Target: the DUF4911 domain-containing protein from Carboxydocella.

Target sequence: MAKRYRGQGGVSTVRPGGHPEEVFLKIKIAPGCIRYLKNILEGYEHLAFMVPLNGREGIVALHTTSSLKNNLIAVLENLPFPVVFLYD

Starting nanobody binder, numbered sequentially along the chain: QVQLVESGGGLVRPGGSLRLSCAASGSSFYPAEMGWYRQAPGKQRELVARITYSGSTDYADSVKGRFTISRDNAKNAVYLQMNSLKPEDTAVYYCNARKSVRSDEDYWGQGTQVTVSS

Modelled complex:
């Protein structure tokens, strides 16, 4: 079960005058899965963007908002490869 | 290295309540899934309840409506609120944590006894 949020482009537009509640998740995946995950996240409007922290170890940060964090985690839980949620 | 420590078991009369707690120590990650299993004498270990990091839950049919699982991700802890206890709930309850949903790497506690008896 993969959840997609195409068309969710209104999240940032439904908070006029407010600051985004920016958060991130630190995760570890197989290094060979980094490009695959990046492509998956690009298929979701405004869900998250990836910043590599240690590409050799498969450690990346996923930047999102507090309102989308649980949706992001649900997507990660349904990926076809292991995802380890690391301490910040 | 990861150790799961259960607490909250004991003896209670039918209709009573108990709250089980389990904390993970020695971990450098948030388990993708945590849960409770139980084993009565002469029976196989069975799932009671499990909860994902995102908060999605799953319950055995025999406990739905009576038991509630929850987790505190900051503490790496999982809880089982057990209400309306019945003699058939008597078992050793084990905490389980899975490192990742797509991985077979998991960890078990030593178990805590729950006895429901007049």
């Amino acid at each position: 079960m993969a959840k997609r949020y195409r068309g969710q482009g209104g999240v940032s537009t439904v908070r006029p005058g407010g600051h985004p509640e920016e958060v991130f998740l630190k995760i570890k995946i197989a290094p060979g899965c980094i490009r695959y995950l990046k492509n998956i996240l690009e298929g979701y409007e405004h869900l998250a963007f990836m910043v590599p922290l240690n590409g050799r170890e498969g450690i990346v940060a996923l930047h999102t908002t507090s309102s989308l964090k649980n949706n992001l985690i649900a997507v990660l839980e349904n990926l076809p490869f292991p995802v380890v949620f690391l301490y910040d | 290295q990861v150790q799961l420590v259960e607490s909250g078991g004991g003896l209670v009369r039918p209709g009573g309540s108990l709250r089980l707690s389990c904390a993970a120590s020695g971990s450098s990650f948030y388990p993708a899934e945590m849960g409770w299993y139980r084993q009565a004498p002469g029976k196989q270990r069975e799932l009671v309840a499990r909860i994902t990091y995102s908060g999605s839950t799953d319950y055995a049919d025999s406990v739905k409506g009576r038991f509630t699982i929850s987790r505190d991700n900051a503490k790496n802890a999982v809880y089982l609120q057990m209400n309306s206890l019945k003699p058939e709930d008597t078992a050793v309850y084990y905490c389980n944590a899975r490192k990742s949903v797509r991985s077979d790497e998991d960890y078990w506690g030593q178990g805590t006894q729950v006895t429901v008896s007049s």

All structures and binding effects described here were computed, not measured.

## Candidate 1: S27N/T52I

Binder S27, in CDR1, made a backbone hydrogen bond to target Y87, and T52, in CDR2, grazed target E77. With S27N/T52I in the sequence, predicted affinity was much lower. No reliable pose emerged. Isoleucine removed a hydroxyl beside an acidic residue, which may have mattered, but neither mutation could be singled out.

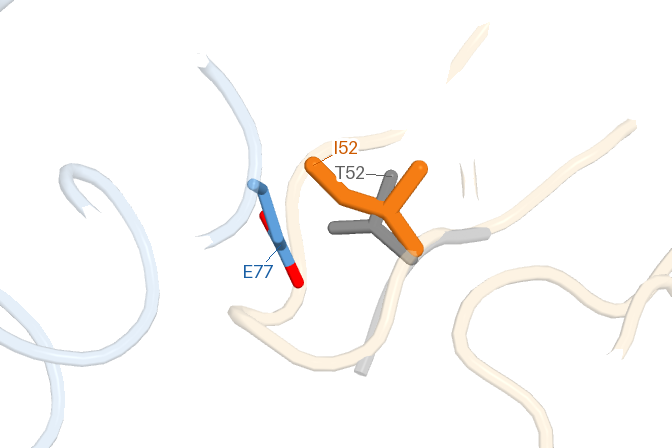
T52I near target E77, overlaid on the earlier pose, with the old side chain gray, the new one orange and target residues blue. These views use one predicted model apiece and draw its polar contacts as dashes; the text follows the consensus of the predictions, so the two can differ.

## Candidate 2: E33L/Y53I

Binder E33, in CDR1, had no consistent target contact. Y53, in CDR2, lay against target I73 and F85 and hydrogen-bonded to E77 through its backbone. Together, the mutations strengthened predicted binding, and both were carried forward. I53 kept all of those contacts, while L33 stayed off the interface. A compact aliphatic side chain may suit this hydrophobic patch, though the contacts alone did not explain the gain.

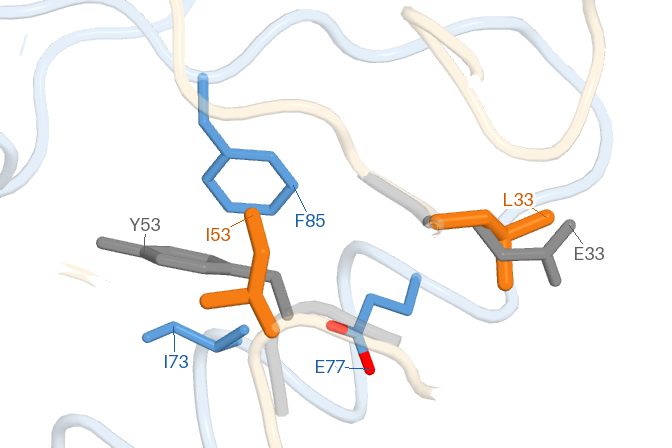
Y53I and E33L with target I73, E77 and F85, the old binder overlaid on the new pose.

## Candidate 3: Y30R/R102V

Binder Y30, in CDR1, paired its backbone with that of target F85 and rested on F85, L86 and Y87. R102, in CDR3, hydrogen-bonded to the target L79 backbone and lay along P80, F81 and P82. Y30R/R102V rendered the binder far less potent in the prediction. The complex could not be modelled confidently, perhaps because two extensively packed side chains were replaced at once.

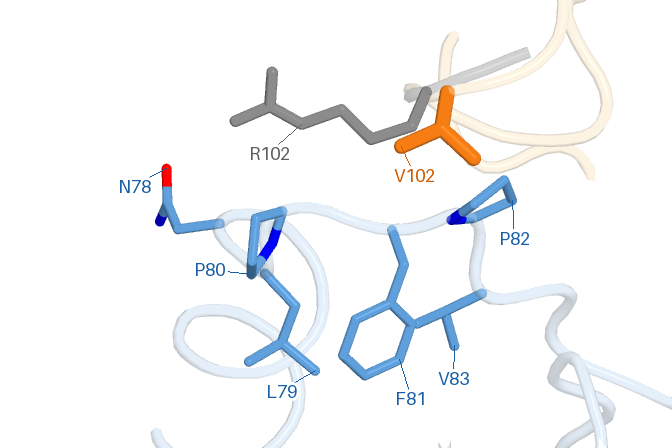
R102V beside target residues N78 through V83, overlaid on the earlier pose.

## Candidate 4: P31L

Binder P31, in CDR1, made no lasting contact with the target. For the P31L variant, predicted affinity rose relative to the best design so far, and the mutation was kept. L31 made no lasting contact either, but binder V101, in CDR3, now leaned on target E77. The benefit was probably indirect: replacing the rigid proline may have let the loops settle differently.

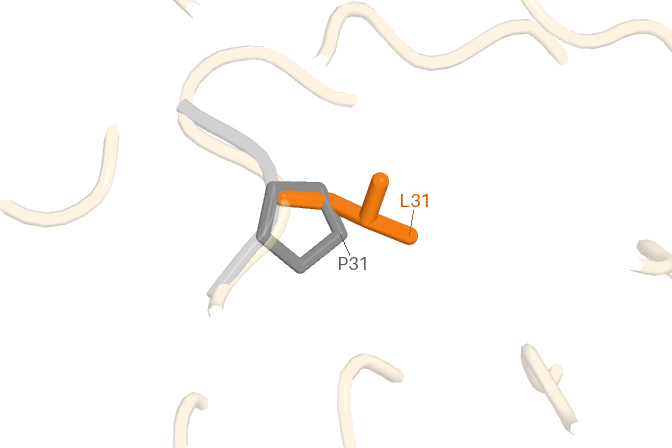
P31L, with no target residue close enough to draw.

## Candidate 5: F29V/A32G

In CDR1, binder F29 touched target V84, while A32 had no regular partner. Introduced into the best design so far, F29V/A32G produced a predicted gain in binding, and both mutations were retained. V29 reached target L86 as well as V84 and added a backbone hydrogen bond to Y87, although binder K99 lost touch with V84. The small, branched valine may fit closer to the target strand. G32 made no contact but could have helped the loop adjust.

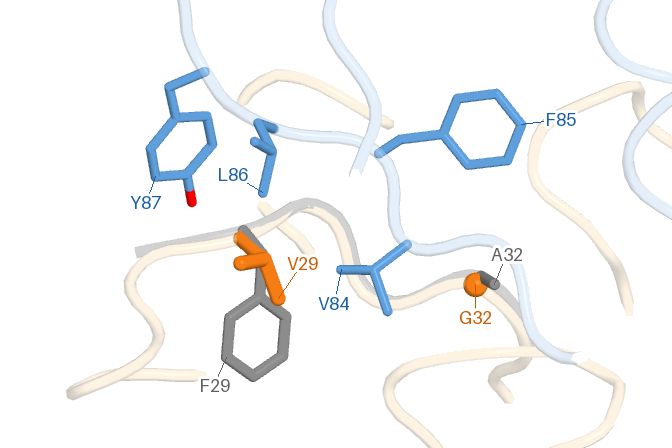
F29V and A32G beside target V84, F85, L86 and Y87.

## Candidate 6: Y30W/S100D

Binder Y30 lay along target F85 to Y87, and S100, in CDR3, sat against target P82. The variant was predicted to bind much less tightly than the best design so far. W30 kept the backbone pairing but lost L86. D100 added packing and a backbone-directed hydrogen bond at target V83. Binder R102 gained contacts, while V101 left target E77. The bulkier ring, or a charge on a nonpolar surface, may have outweighed the additions.

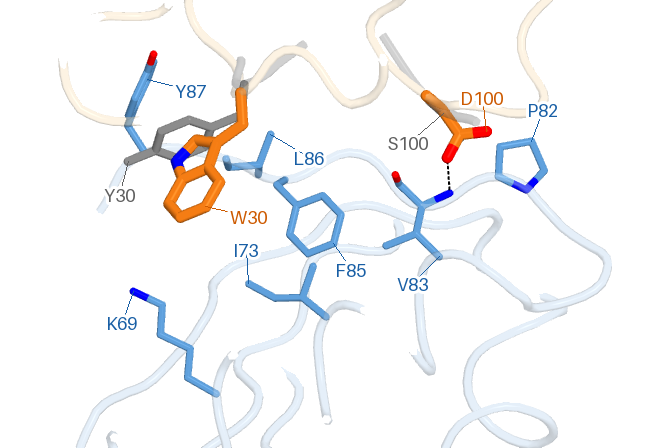
Y30W and S100D with nearby target residues, including P82, V83, F85 and Y87.

## Candidate 7: V29I/S54E

Binder V29 touched target V84, L86 and Y87. S54, in CDR2, nestled against target I73 and A74 and hydrogen-bonded to N70 and E77. Once V29I/S54E was in place, expected affinity was far lower. No trustworthy pose was found. Glutamate would put a negative charge beside target E77, a plausible cause, though the larger residue at 29 may have contributed.

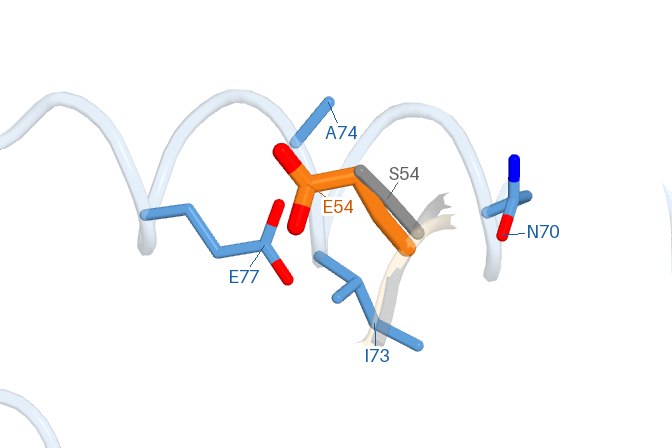
S54E with target N70, I73, A74 and E77, overlaid on the earlier pose.

## Candidate 8: Y30R/S100N

These mutations replaced binder Y30, on the target's F85 to Y87 stretch, and S100, on target P82. The pair weakened predicted binding. R30 preserved the backbone pairing and traded packing on L86 for a hydrogen bond to its backbone, while N100 stayed on P82. Binder V29 lost its bond to target Y87, suggesting that tyrosine may help position the neighboring backbone.

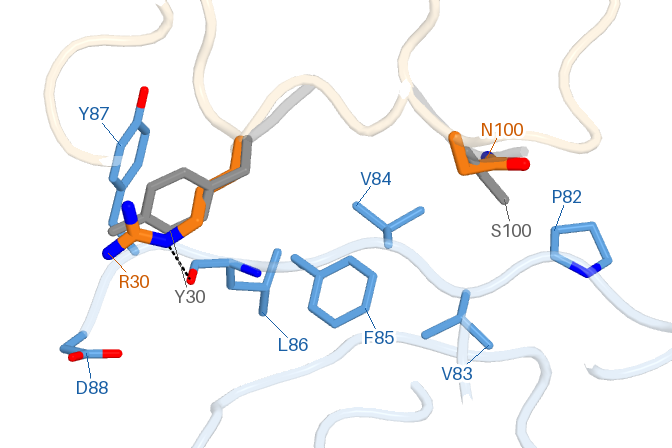
Y30R and S100N beside target residues P82 through D88.

## Candidate 9: T52N

In the best design so far, binder T52 both packed against target E77 and hydrogen-bonded to it. T52N made the binder a much less potent one by prediction. N52 had no stable contact, the pose moved, and binder S54 lost its backbone bond to target N70. Asparagine can also donate hydrogen bonds, so threonine's short, branched shape and hydroxyl placement probably mattered more than polarity alone.

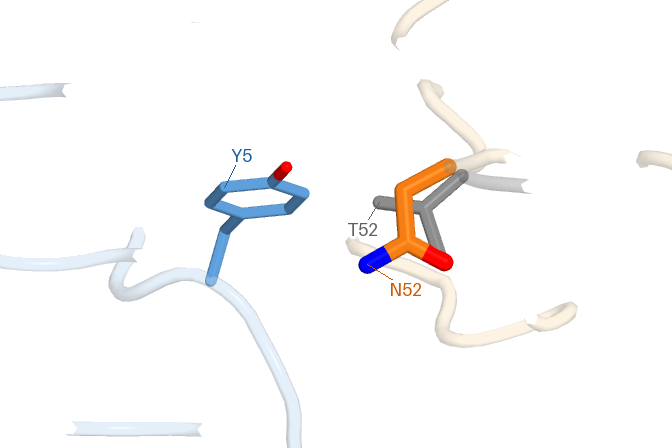
T52N with target Y5, the old binder overlaid on the new pose.

## Candidate 10: S27M/S100I

Binder S27 only brushed target Y87, and S100 rested on target P82. Computed affinity for the S27M/S100I variant fell steeply. Its placement on the target was uncertain. Both mutations exchanged a small polar residue for a larger hydrophobic one, so crowding was possible, but no contacts were available to check this.

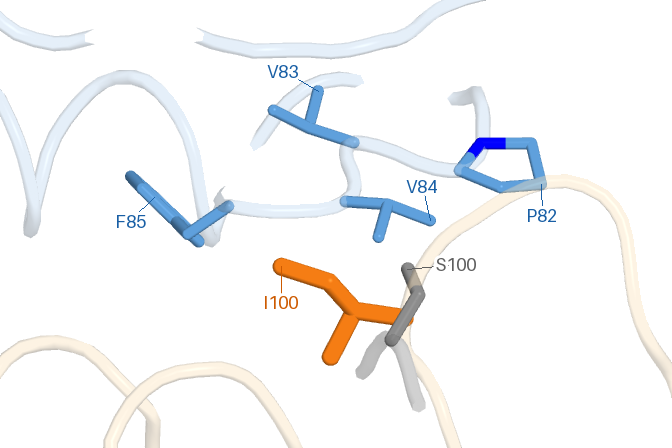
S100I with target P82, V83, V84 and F85, overlaid on the earlier pose.

## Candidate 11: S100T

This mutation added a methyl group to binder S100, whose packing partner was target P82. It produced essentially no net change in predicted binding and was not kept. T100 extended onto target V83 and V84, while binder V29 lost contact with target L86. The gain and loss may have cancelled.

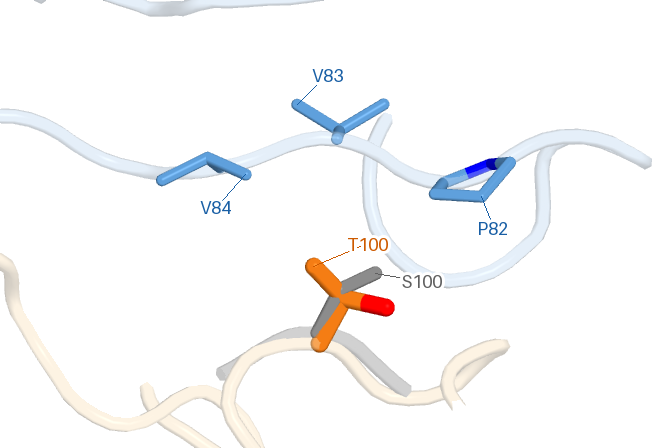
S100T with target P82, V83 and V84.

## Candidate 12: Y30N/S100T

Binder Y30 covered target F85, L86 and Y87, and S100 met target P82. The modelled Y30N/S100T complex was less tight than that of the best design so far. T100 again spanned P82 to V84. N30 retained the backbone pairing but lost L86, and binder V29 lost its bond to target Y87. Since S100T alone was about neutral, Y30N was the likely cause, perhaps because a short amide cannot cover the strand as tyrosine does.

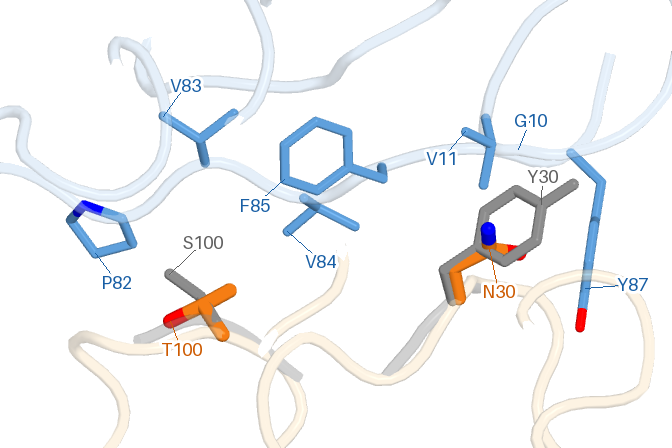
Y30N and S100T with nearby target residues, including P82 through F85 and Y87.

## Candidate 13: V29F/I53F

Binder V29 engaged target V84, L86 and Y87, while I53 lay on target I73 and F85 with a backbone bond to E77. With both changed to phenylalanine, predicted affinity was lower. F53 kept the same partners. F29 held only V84, which binder K99 also touched again. This reversed the contact changes of candidate 5, consistent with valine fitting the strand better.

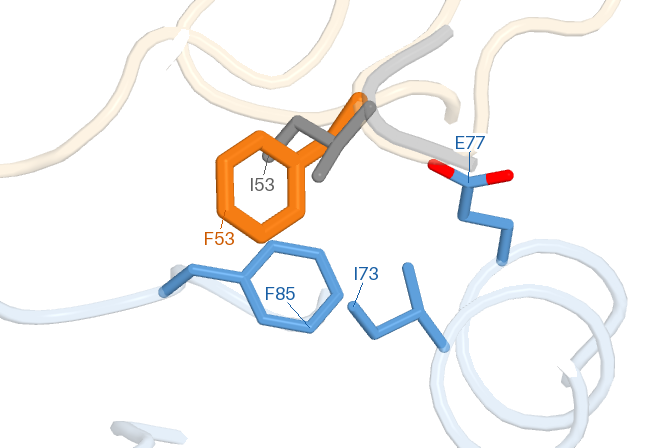
I53F with target I73, E77 and F85.

## Candidate 14: S54R/R102G

Binder S54 sat among target N70, I73, A74 and E77. R102 hydrogen-bonded to the target N78 and L79 backbones and lay over F81 and P82. The two mutations greatly weakened computed binding. R54 formed a salt bridge with E77, but serine's hydrogen bonds disappeared, as did binder T52's contacts with E77. G102 merely skimmed P82. New contacts from binder S100 and V101 to the target's V83 to F85 stretch apparently could not offset the disruption at both sites.

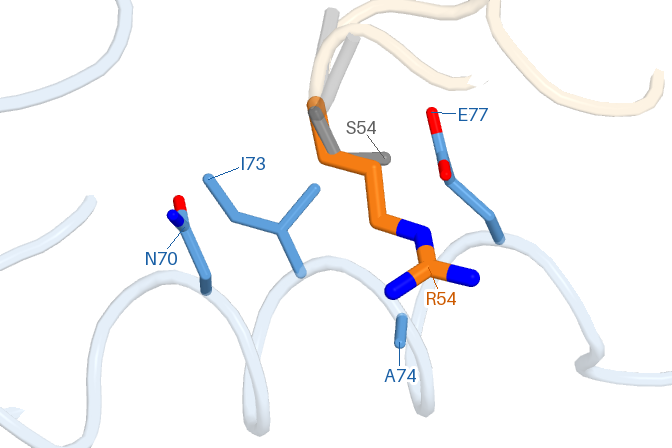
S54R with target N70, I73, A74 and E77, the old binder overlaid on the new pose.

## Candidate 15: I53F/D104S

Binder I53 occupied the target's I73/F85 patch, and D104, in CDR3, had no persistent contact. I53F/D104S left the binder less potent in the model. F53 kept its partners, S104 stayed off the interface, and binder S27 gained a backbone bond to target Y87. However, binder S54 lost target N70 and A74. The ring may have nudged CDR2 away from the helix, though D104S was never tested alone.

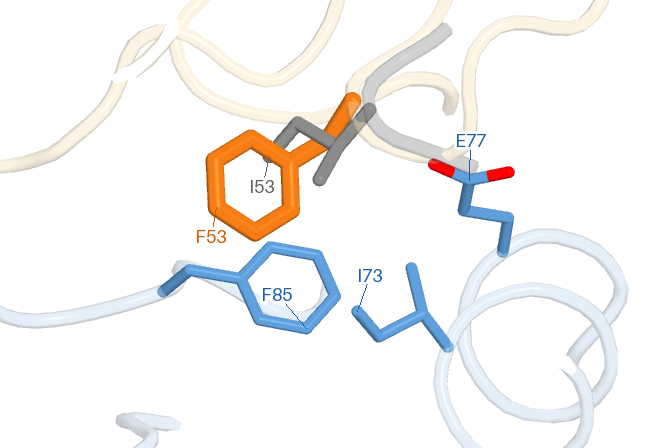
I53F beside target I73, E77 and F85.

## Candidate 16: S27R/I53Y

Binder S27 lightly touched target Y87, and I53 pressed on target I73 and F85. For S27R/I53Y, predicted affinity dropped sharply. No dependable pose resulted. Tyrosine at 53 had been compatible with a pose in the starting design, so the long, charged R27 or the mutations retained since then may have played a part.

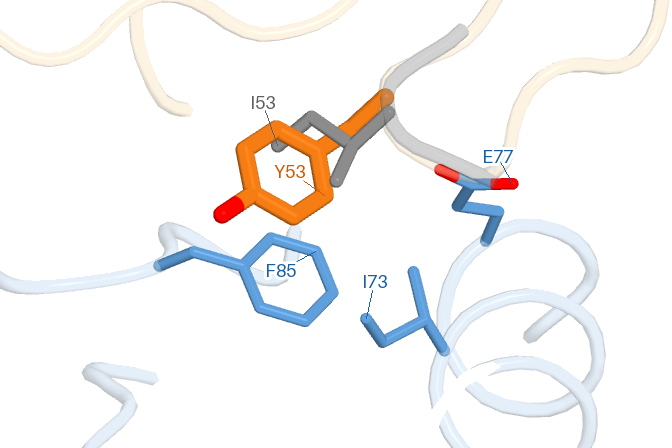
I53Y with target I73, E77 and F85, overlaid on the earlier pose.

## Candidate 17: S27F/V29P

Binder S27 lay at the fringe of target Y87, while V29 packed on target V84 and L86 and bonded to Y87 through its backbone. Introducing S27F/V29P produced a loss in predicted binding. F27 found no steady partner, and P29 kept only V84. Proline lacks a backbone NH and restricts loop shape, either of which could explain the missing hydrogen bond.

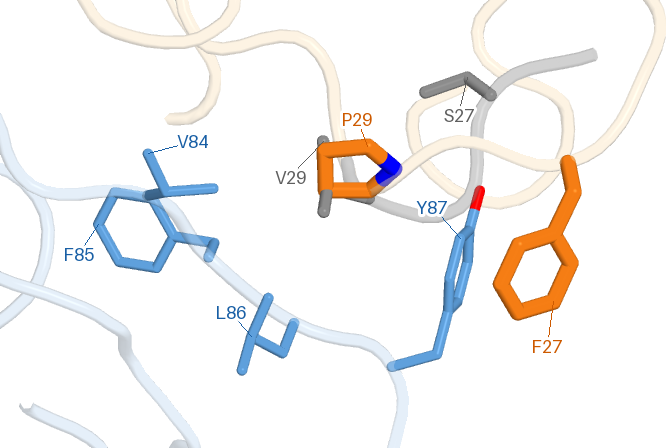
V29P and S27F beside target V84, F85, L86 and Y87.

## Candidate 18: V29F/I53Y

This candidate restored the starting aromatics in place of binder V29, on target V84, L86 and Y87, and I53, on target I73 and F85. The complex was predicted to be far less tight than that of the best design so far. F29 touched V84 and L86 but lacked the Y87 bond. Y53 kept its partners, yet binder T52 stopped packing on target E77, and S54 lost target N70 and A74. Only a hydroxyl distinguished this design from candidate 13, suggesting that tyrosine disturbed CDR2 more than phenylalanine did.

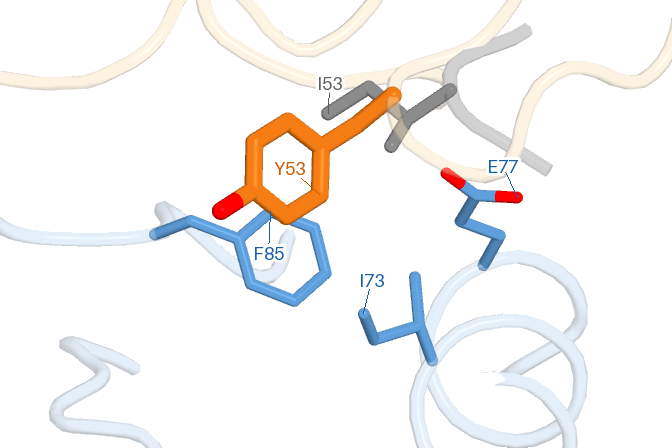
I53Y beside target I73, E77 and F85.

## Candidate 19: I53S/S54V

Binder I53 supplied packing on target I73 and F85, and S54 supplied hydrogen bonds to target N70 and E77. With I53S/S54V in the sequence, predicted affinity was much lower. The model gave no convincing pose. Swapping the polar and nonpolar positions probably removed both hydrophobic cover and a useful hydroxyl.

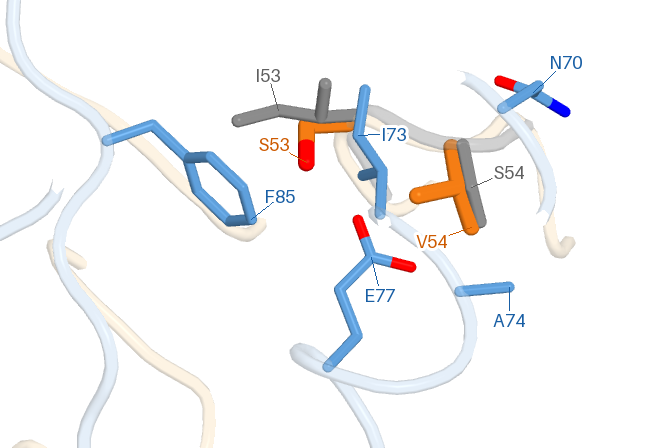
S54V and I53S with target N70, I73, A74, E77 and F85, overlaid on the earlier pose.

## Final design

The best design overall was candidate 5, carrying F29V/P31L/A32G/E33L/Y53I. It was predicted to bind far better than the starting nanobody, with a confidently modelled interface.

Final sequence: QVQLVESGGGLVRPGGSLRLSCAASGSSVYLGLMGWYRQAPGKQRELVARITISGSTDYADSVKGRFTISRDNAKNAVYLQMNSLKPEDTAVYYCNARKSVRSDEDYWGQGTQVTVSS

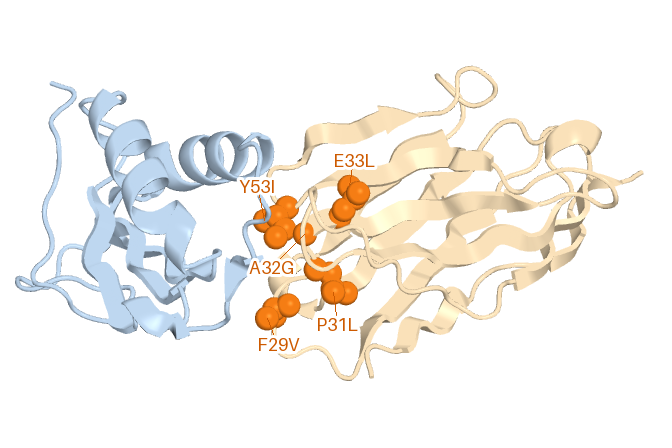
The final complex, with the target pale blue, the binder pale orange and side chains that differ from the start shown as orange spheres.

## What the predictions favored

Along the target's V84 to Y87 stretch, the predictions favored a small, branched valine at binder position 29 and tyrosine at 30, combining packing with backbone hydrogen bonds. Framework N76 of the binder also bonded to target Y87.

Against the target helix from N70 to E77, they favored a compact hydrophobic isoleucine at binder 53, on target I73 and F85, flanked by the small hydroxyl residues T52 and S54, both bonded to target E77. At the target's N78 to P82 segment, they favored binder R102 for its reach to backbone atoms and its packing, with serine or threonine at 100. Leucine at 31 appeared to help indirectly.

The predictions argued against asparagine at binder 52. Designs with aromatics at 29 or 53, proline at 29, charged or nonpolar residues at 54, larger residues at 27, or replacements for Y30 or R102 also fared worse, though that evidence came from paired mutations. Extra contacts, even a salt bridge, did not improve predicted binding when existing ones were lost.